Designing a miniprotein against a MaoC family dehydratase

The site on this MaoC family dehydratase from Escherichia albertii posed a mixed chemical problem. A strand offered backbone groups for hydrogen bonding, nonpolar side chains lay between it and a helix, and charged residues stood nearby. A binder had to cover the nonpolar surface while compensating the polar groups for any water they lost.

Target sequence: MTEAHIVAFAGITGDFFDVHMDDEFARQQGFPGRIAHGLLGLALTDGLKTRCTVRLRGIATLGWNWSFCEPLLPGDRISARICVVKKRPTKNSARGIVTFALQVINQQDVVIQQGETLLMMQY

Starting binder, 92 residues: SEEEEELEKLIKELKKVFAEMAKERFGDGVEIEVGNSLVVPLKKKTAKAKKKLNELADEIMKEYRKQMAKTPHNPLFVIFFDPDGEMTVLIQ

Structure prediction before any mutation:
Amino acid sequence: MTEAHIVAFAGITGDFFDVHMDDEFARQQGFPGRIAHGLLGLALTDGLKTRCTVRLRGIATLGWNWSFCEPLLPGDRISARICVVKKRPTKNSARGIVTFALQVINQQDVVIQQGETLLMMQY
Amino acid sequence: SEEEEELEKLIKELKKVFAEMAKERFGDGVEIEVGNSLVVPLKKKTAKAKKKLNELADEIMKEYRKQMAKTPHNPLFVIFFDPDGEMTVLIQ
């Protein structure tokens, strides 16, 4: 993950807060420099999830419950640990609601973000 | 390119190491590369078997970090659990 990703995400979302764009301001807040948007970390992890769920077709995201535990920094190398923790049926038997538990882990084995998401998926 | 070939060789070596780690714990049932994935199936869906799989996942994560510290490469790395099927390790 790089500063270019942060700038691109700011451009897509319109979130140009100084903590993401201005290294000096971010250092005044106690960070090593600018930090990524928390939602950029979530978005990158959601993308990783879709690459692993080839047998299930996503219809709609129903919700997220997410924690931003540590800052995501330029130069960080993120990995994901993703678990299907629950599958429950809907009235339409061709669909289910799948709960995924996710951990975002940096190059120092620190969980920097974590949470759960509920997706309606077609079987 | 030379860099792409080095990355492919590294990924193949990592998958081999992880497959051996999985075989030590789960026997010959560790078998299938599906594209860029290593799959570790659960023969029994007990809490003990899932705990053992989680422990394997932790060891694989540690080995991955150890190997990546030796190289400038940063392949995509995901550990995915599906309790109805398997653990999947994706490296790309």

The structures were modeled rather than measured, and every effect on binding is a prediction drawn from them. In the starting model, the binder's second strand paired with the target's strand, while its second helix and third strand added contacts. Each mutant was made from the running best and compared with it.

1. Asp58Glu ranked worse than the starting design. Asp58, on the binder's second helix, had formed a salt bridge with target Arg81, and the mutant could not be placed confidently on the target. Since glutamate keeps the charge but adds a methylene, the reach of the side chain may have mattered.

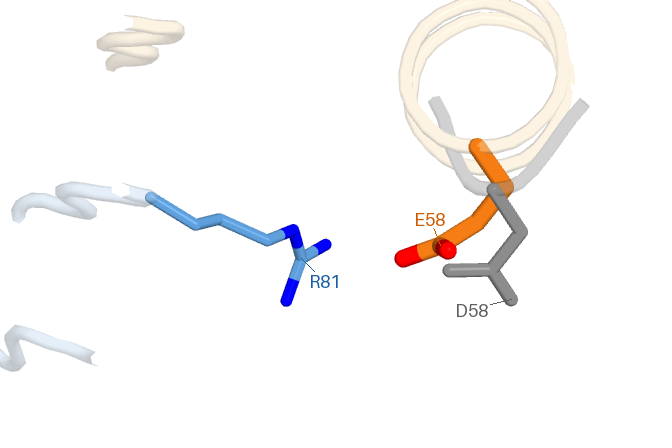
Asp58Glu beside target Arg81, with the old side chain gray, the new one orange and target residues blue. These views use one predicted model apiece and draw its polar contacts as dashes; the text follows the consensus of the predictions, so the two can differ.

2. With Asp58Leu, predicted affinity decreased. Leucine cannot form the salt bridge to target Arg81, and no reliable complex emerged. Both replacements were consistent with a need for a short acidic side chain, so Asp58 stayed.

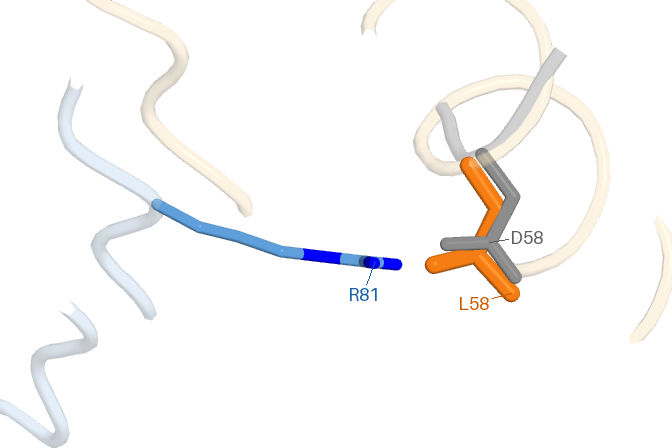
Asp58Leu near target Arg81, with the mutant laid onto the earlier design's pose.

3. Gln92Asn ranked better and became the running best. At the end of the binder's third strand, glutamine had hydrogen-bonded to target Arg51; asparagine kept that bond and also packed against target Leu48. The shorter amide may have allowed a closer fit, as binder Leu76 also reached target Ile78, although binder Asp84 lost its salt bridge to target Lys87.

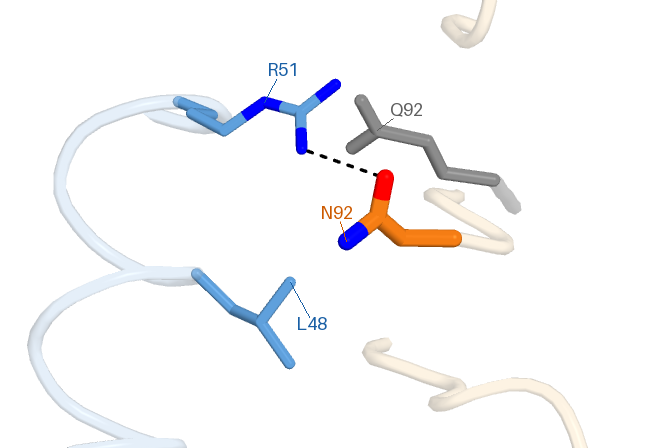
Gln92Asn with target Leu48 and Arg51, the old binder laid onto the new pose.

4. Thr71Trp/Ile79Phe caused a large decrease in predicted affinity. The loop backbone at binder Thr71 had bonded to target Arg77, while binder Ile79 had paired with the backbone of target Ala80 and Ile82 and lain against target Arg81. The mutant's binding mode was uncertain. Either aromatic ring might have disturbed this alignment.

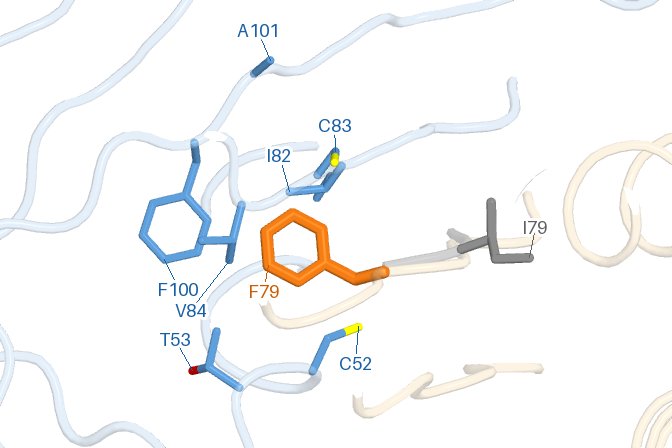
Ile79Phe laid onto the earlier design's pose, with target Cys52, Thr53, Ile82, Cys83, Val84, Phe100 and Ala101.

5. Phe80Trp ranked worse. On the binder's second strand, Phe80 had nestled among target Cys52, Thr53, Ile82, Val84 and Phe100. Tryptophan yielded no dependable pose, perhaps because its fused rings were too broad for this largely nonpolar pocket.

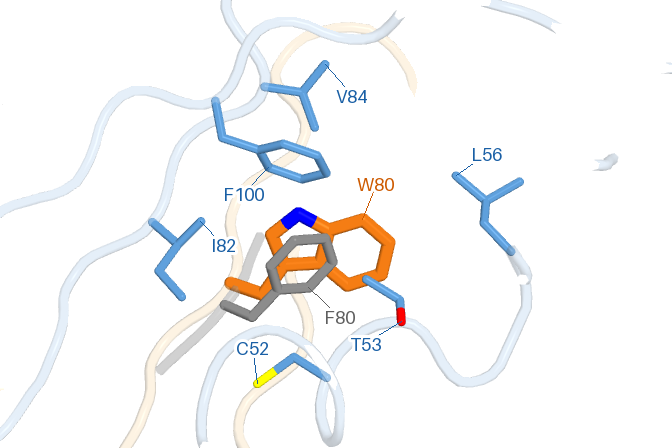
Phe80Trp among target Cys52, Thr53, Leu56, Ile82, Val84 and Phe100.

6. Predicted affinity also decreased with Phe80His. Histidine still touched target Cys52, Ile82 and Phe100 but no longer Thr53 or Val84, and binder Asn92 lost its hold on target Leu48 and Arg51. The smaller, more polar ring probably filled the pocket less well.

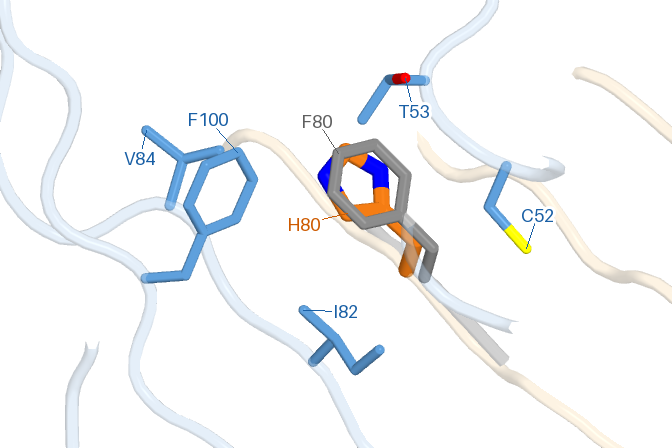
Phe80His with target Cys52, Thr53, Ile82, Val84 and Phe100.

7. Asn74Gln/Leu90Thr ranked below the running best. Asn74, in a binder loop, had hydrogen-bonded to the backbone of target Gly75 and Asp76, and Leu90, on the third strand, had covered target Arg51 and Cys52. The model could not settle on a complex. A longer amide or the loss of nonpolar surface could each have been responsible.

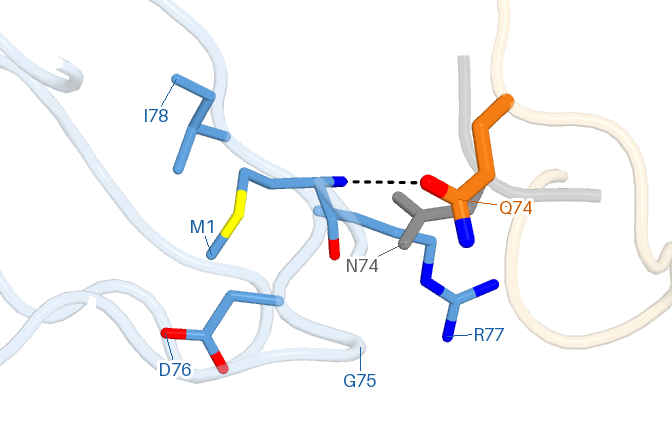
Asn74Gln near target Met1, Gly75, Asp76, Arg77 and Ile78.

8. Phe81Asn/Asp84Leu ranked far worse. Binder Phe81 had rested on target Arg81 and Cys83 while its backbone paired with target Ile82 and Val84; binder Asp84, in the following loop, had only grazed target Lys87. Without a trustworthy pose, the cost of losing the ring could not be separated from that of losing the charge.

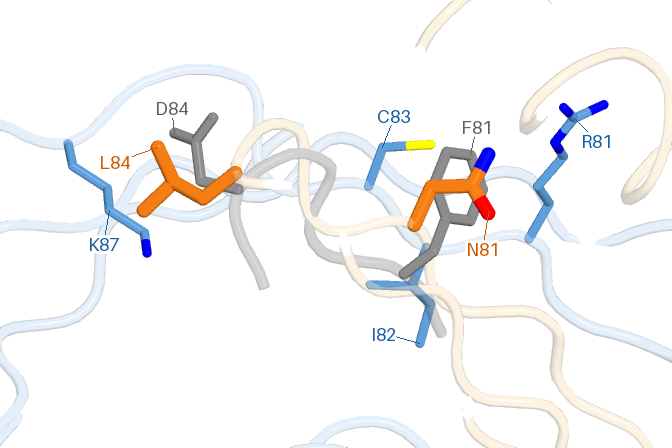
Phe81Asn/Asp84Leu with target Arg81, Ile82, Cys83 and Lys87.

9. For Ile79Phe/Asp82Ala, predicted affinity decreased sharply. Binder Ile79 had paired with the target strand, and binder Asp82 had packed against target Val84 and formed a salt bridge with target Lys87, which alanine cannot do. The mutant's placement was unresolved. Ile79Phe had now appeared in two poorly ranked mutants, but never alone, so its share remained unknown.

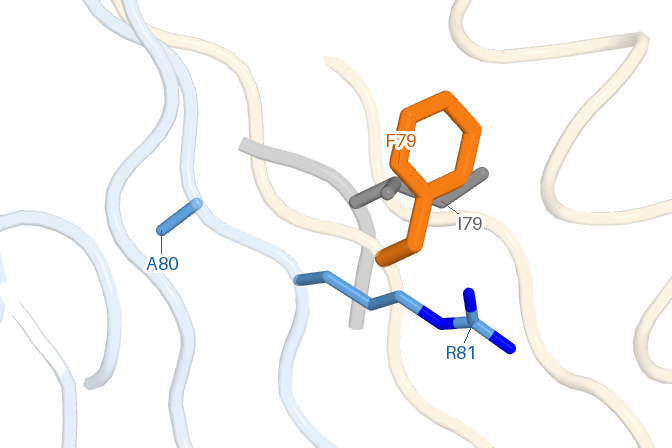
Ile79Phe beside target Ala80 and Arg81.

10. Val78Thr/Asp82Val likewise ranked far worse. Val78, on the binder's second strand, had sat among target Leu48, Cys52, Ala80 and Ile82. No convincing complex was found for the mutant. Threonine would bring a hydroxyl into nonpolar surroundings, and valine at binder position 82 would forfeit the bridge to target Lys87; either was a plausible cause.

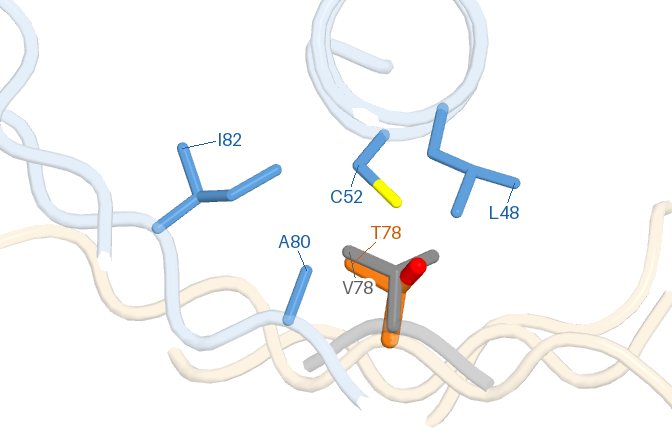
Val78Thr among target Leu48, Cys52, Ala80 and Ile82.

11. His73Gln decreased predicted affinity. This binder loop residue had bonded to target Arg77 through its backbone, and the mutant gave no reliable pose. Glutamine has the same backbone groups, so the contacts did not explain the result. The Gln92Asn design remained the running best.

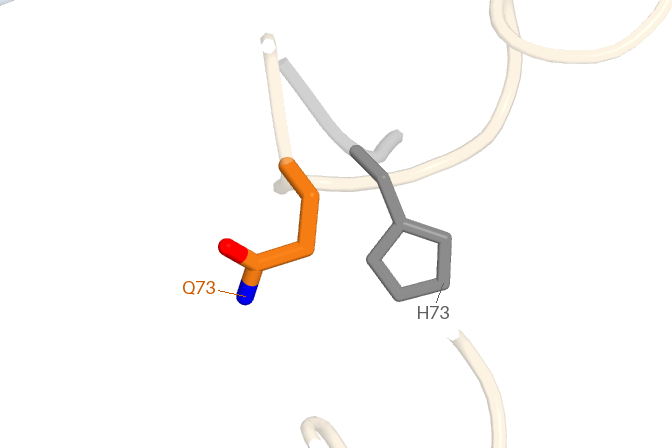
His73Gln, with no target residue close enough to be drawn.

12. Leu76Ile increased predicted affinity and was carried forward. Near the start of the binder's second strand, leucine had touched target Leu48 and Ile78; isoleucine kept both and reached target Leu44. Binder Phe77 gained backbone pairing with target Ile78, and binder Glu33 a salt bridge to target Arg55. Branching at the beta carbon favors strands and may have improved the fit without sacrificing bulk.

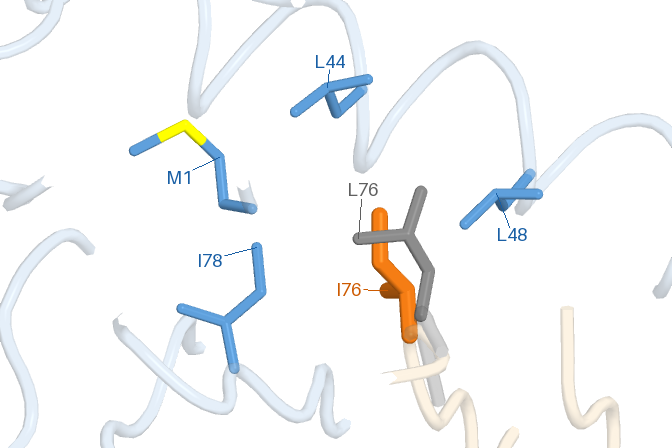
Leu76Ile with target Met1, Leu44, Leu48 and Ile78.

13. Phe77Leu/Phe80Tyr ranked better and became the running best. Binder Leu77 kept the backbone bond to target Ala80 but lost phenylalanine's contacts with target Ile78 and Ser79, while binder Tyr80 retained all the pocket contacts of Phe80. Elsewhere, binder Val39 met target Val54 and binder Met61 met target Ser79, but several contacts lapsed, including that of binder Ile76 with target Leu44. The pocket seemed to suit a six-membered ring, though neither substitution could be credited alone.

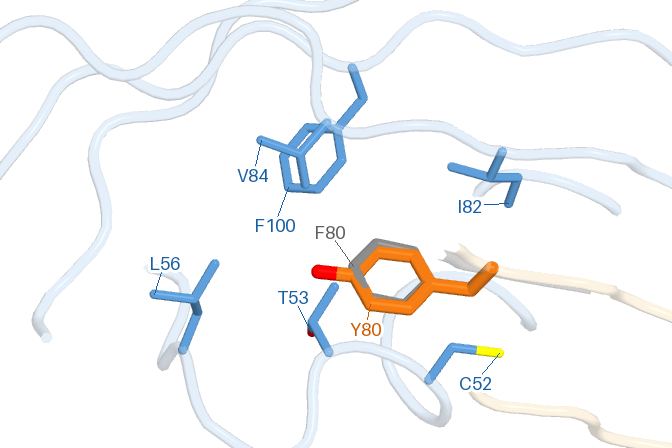
Phe80Tyr among target Cys52, Thr53, Leu56, Ile82, Val84 and Phe100.

14. Predicted affinity decreased greatly with Met61Tyr/Pro75Leu. From the binder's second helix, methionine had lain across target Ser79 and Arg81; tyrosine instead packed against and hydrogen-bonded to target Asp109. Binder Pro75 had brushed target Ile78, whereas leucine made no lasting contact. The new hydrogen bond apparently did not repay the lost packing, the lost rigidity of proline, or both.

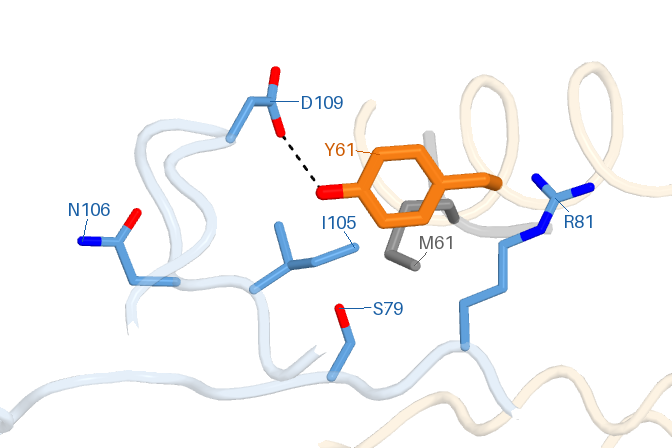
Met61Tyr with target Ser79, Arg81, Ile105, Asn106 and Asp109.

15. Lys15Tyr/Phe81Glu ranked better, and both substitutions entered the running best. Position 15, on the binder's first helix, had no persistent target contact before or after. Binder Glu81 preserved phenylalanine's backbone pairing with target Ile82 and Val84 and added a salt bridge to target Arg81. That charge pairing was the likelier source of the gain, but it was not tested alone.

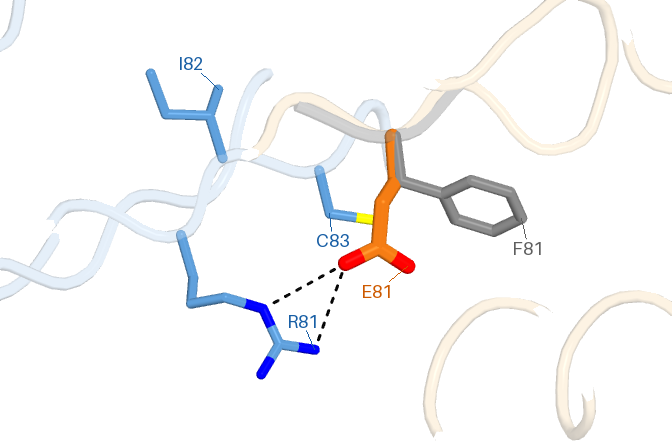
Phe81Glu with target Arg81, Ile82 and Cys83.

16. Val17Glu left predicted affinity essentially unchanged and was not kept. Neither residue, on the binder's first helix, engaged the target steadily. Packing of binder Val39 on target Val54 and of binder Glu86 on target Arg55 disappeared, apparently at little cost.

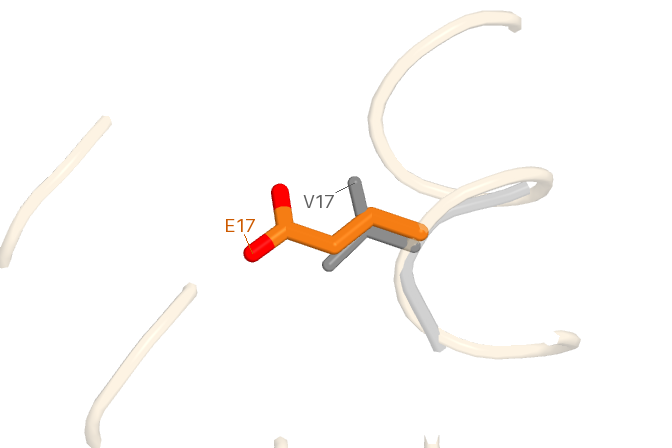
Val17Glu, with no target residue near enough to be shown.

17. Ile76Val ranked far worse. In the running best, binder Ile76 again touched target Leu44, Leu48 and Ile78, but valine reached only Leu48. Because valine is also beta-branched, branching alone seemed insufficient: the additional carbon of leucine or isoleucine was probably needed to span this patch.

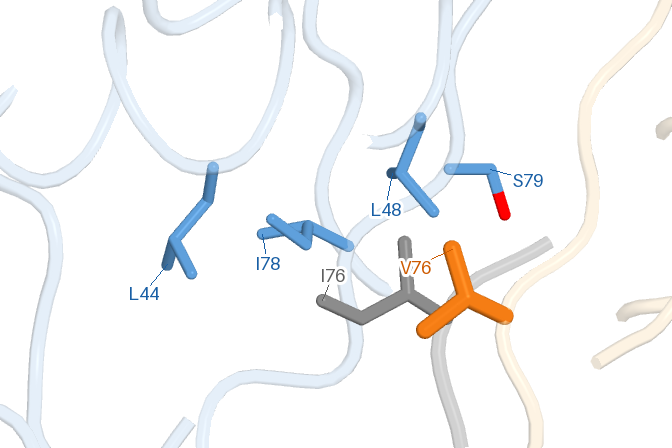
Ile76Val with target Leu44, Leu48, Ile78 and Ser79.

18. Asp84Lys produced a steep decrease in predicted affinity. The binder's loop aspartate had been only marginally in contact with target Lys87, and lysine found no stable partner. The neighboring binder residues Asp82 and Pro83 lost their packing on target Val84 and Cys83, respectively. Together with the earlier mutant containing Asp84Leu, this suggested that the aspartate supplied useful charge or shaped the turn.

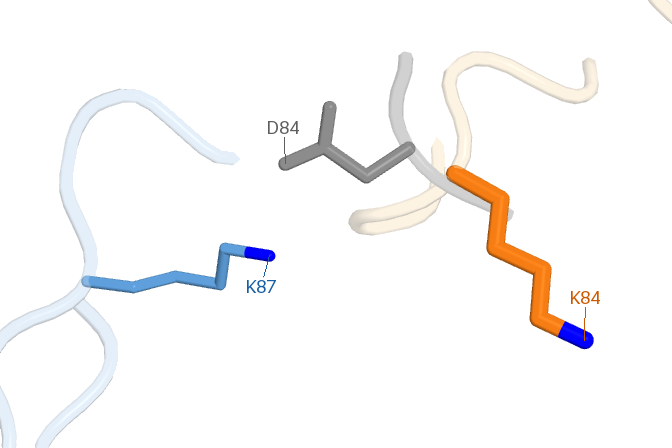
Asp84Lys near target Lys87.

19. Pro72Ala ranked about the same and was not adopted. Proline and alanine in this binder loop both only skimmed target Arg77, so the ring seemed to contribute little to recognition.

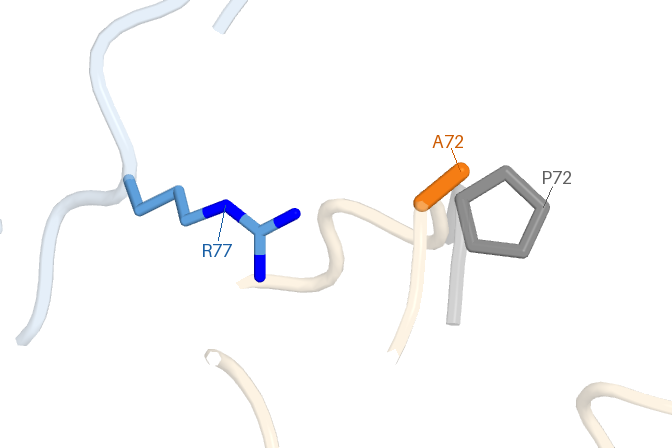
Pro72Ala beside target Arg77.

The best design overall was that of mutant 15, which carried Lys15Tyr/Leu76Ile/Phe77Leu/Phe80Tyr/Phe81Glu/Gln92Asn. It ranked far better than the starting design, and its interface was predicted with confidence.

Final binder: SEEEEELEKLIKELYKVFAEMAKERFGDGVEIEVGNSLVVPLKKKTAKAKKKLNELADEIMKEYRKQMAKTPHNPILVIYEDPDGEMTVLIN

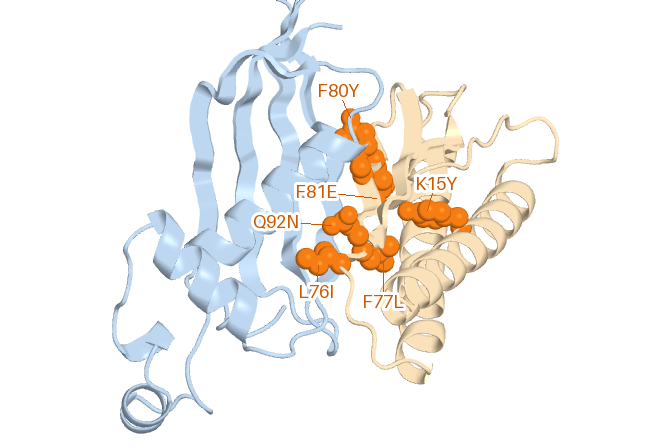
The whole final complex, with the target pale blue, the binder pale orange and side chains that differ from the start as orange spheres.

The predictions favored a binder strand paired, through positions 77, 79 and 81, with the backbone of target Ala80, Ile82 and Val84. Its nonpolar side chains needed a close fit: isoleucine at 76 against target Leu44, Leu48 and Ile78, and tyrosine or phenylalanine at 80 in the pocket by target Phe100. Binder Val78 and Leu90 completed this packing, though they were varied only in double mutants, and a short amide was preferred at 92, beside target Leu48 and Arg51.

Around this core, the models favored acidic groups facing the target's basic residues: binder Asp58 and probably Glu81 for target Arg81, and binder Asp82 and Asp84 near target Lys87. They disfavored glutamate or leucine at binder position 58, glutamine at 73, valine at 76, tryptophan or histidine at 80 and lysine at 84, and gave reason for caution over phenylalanine at 79.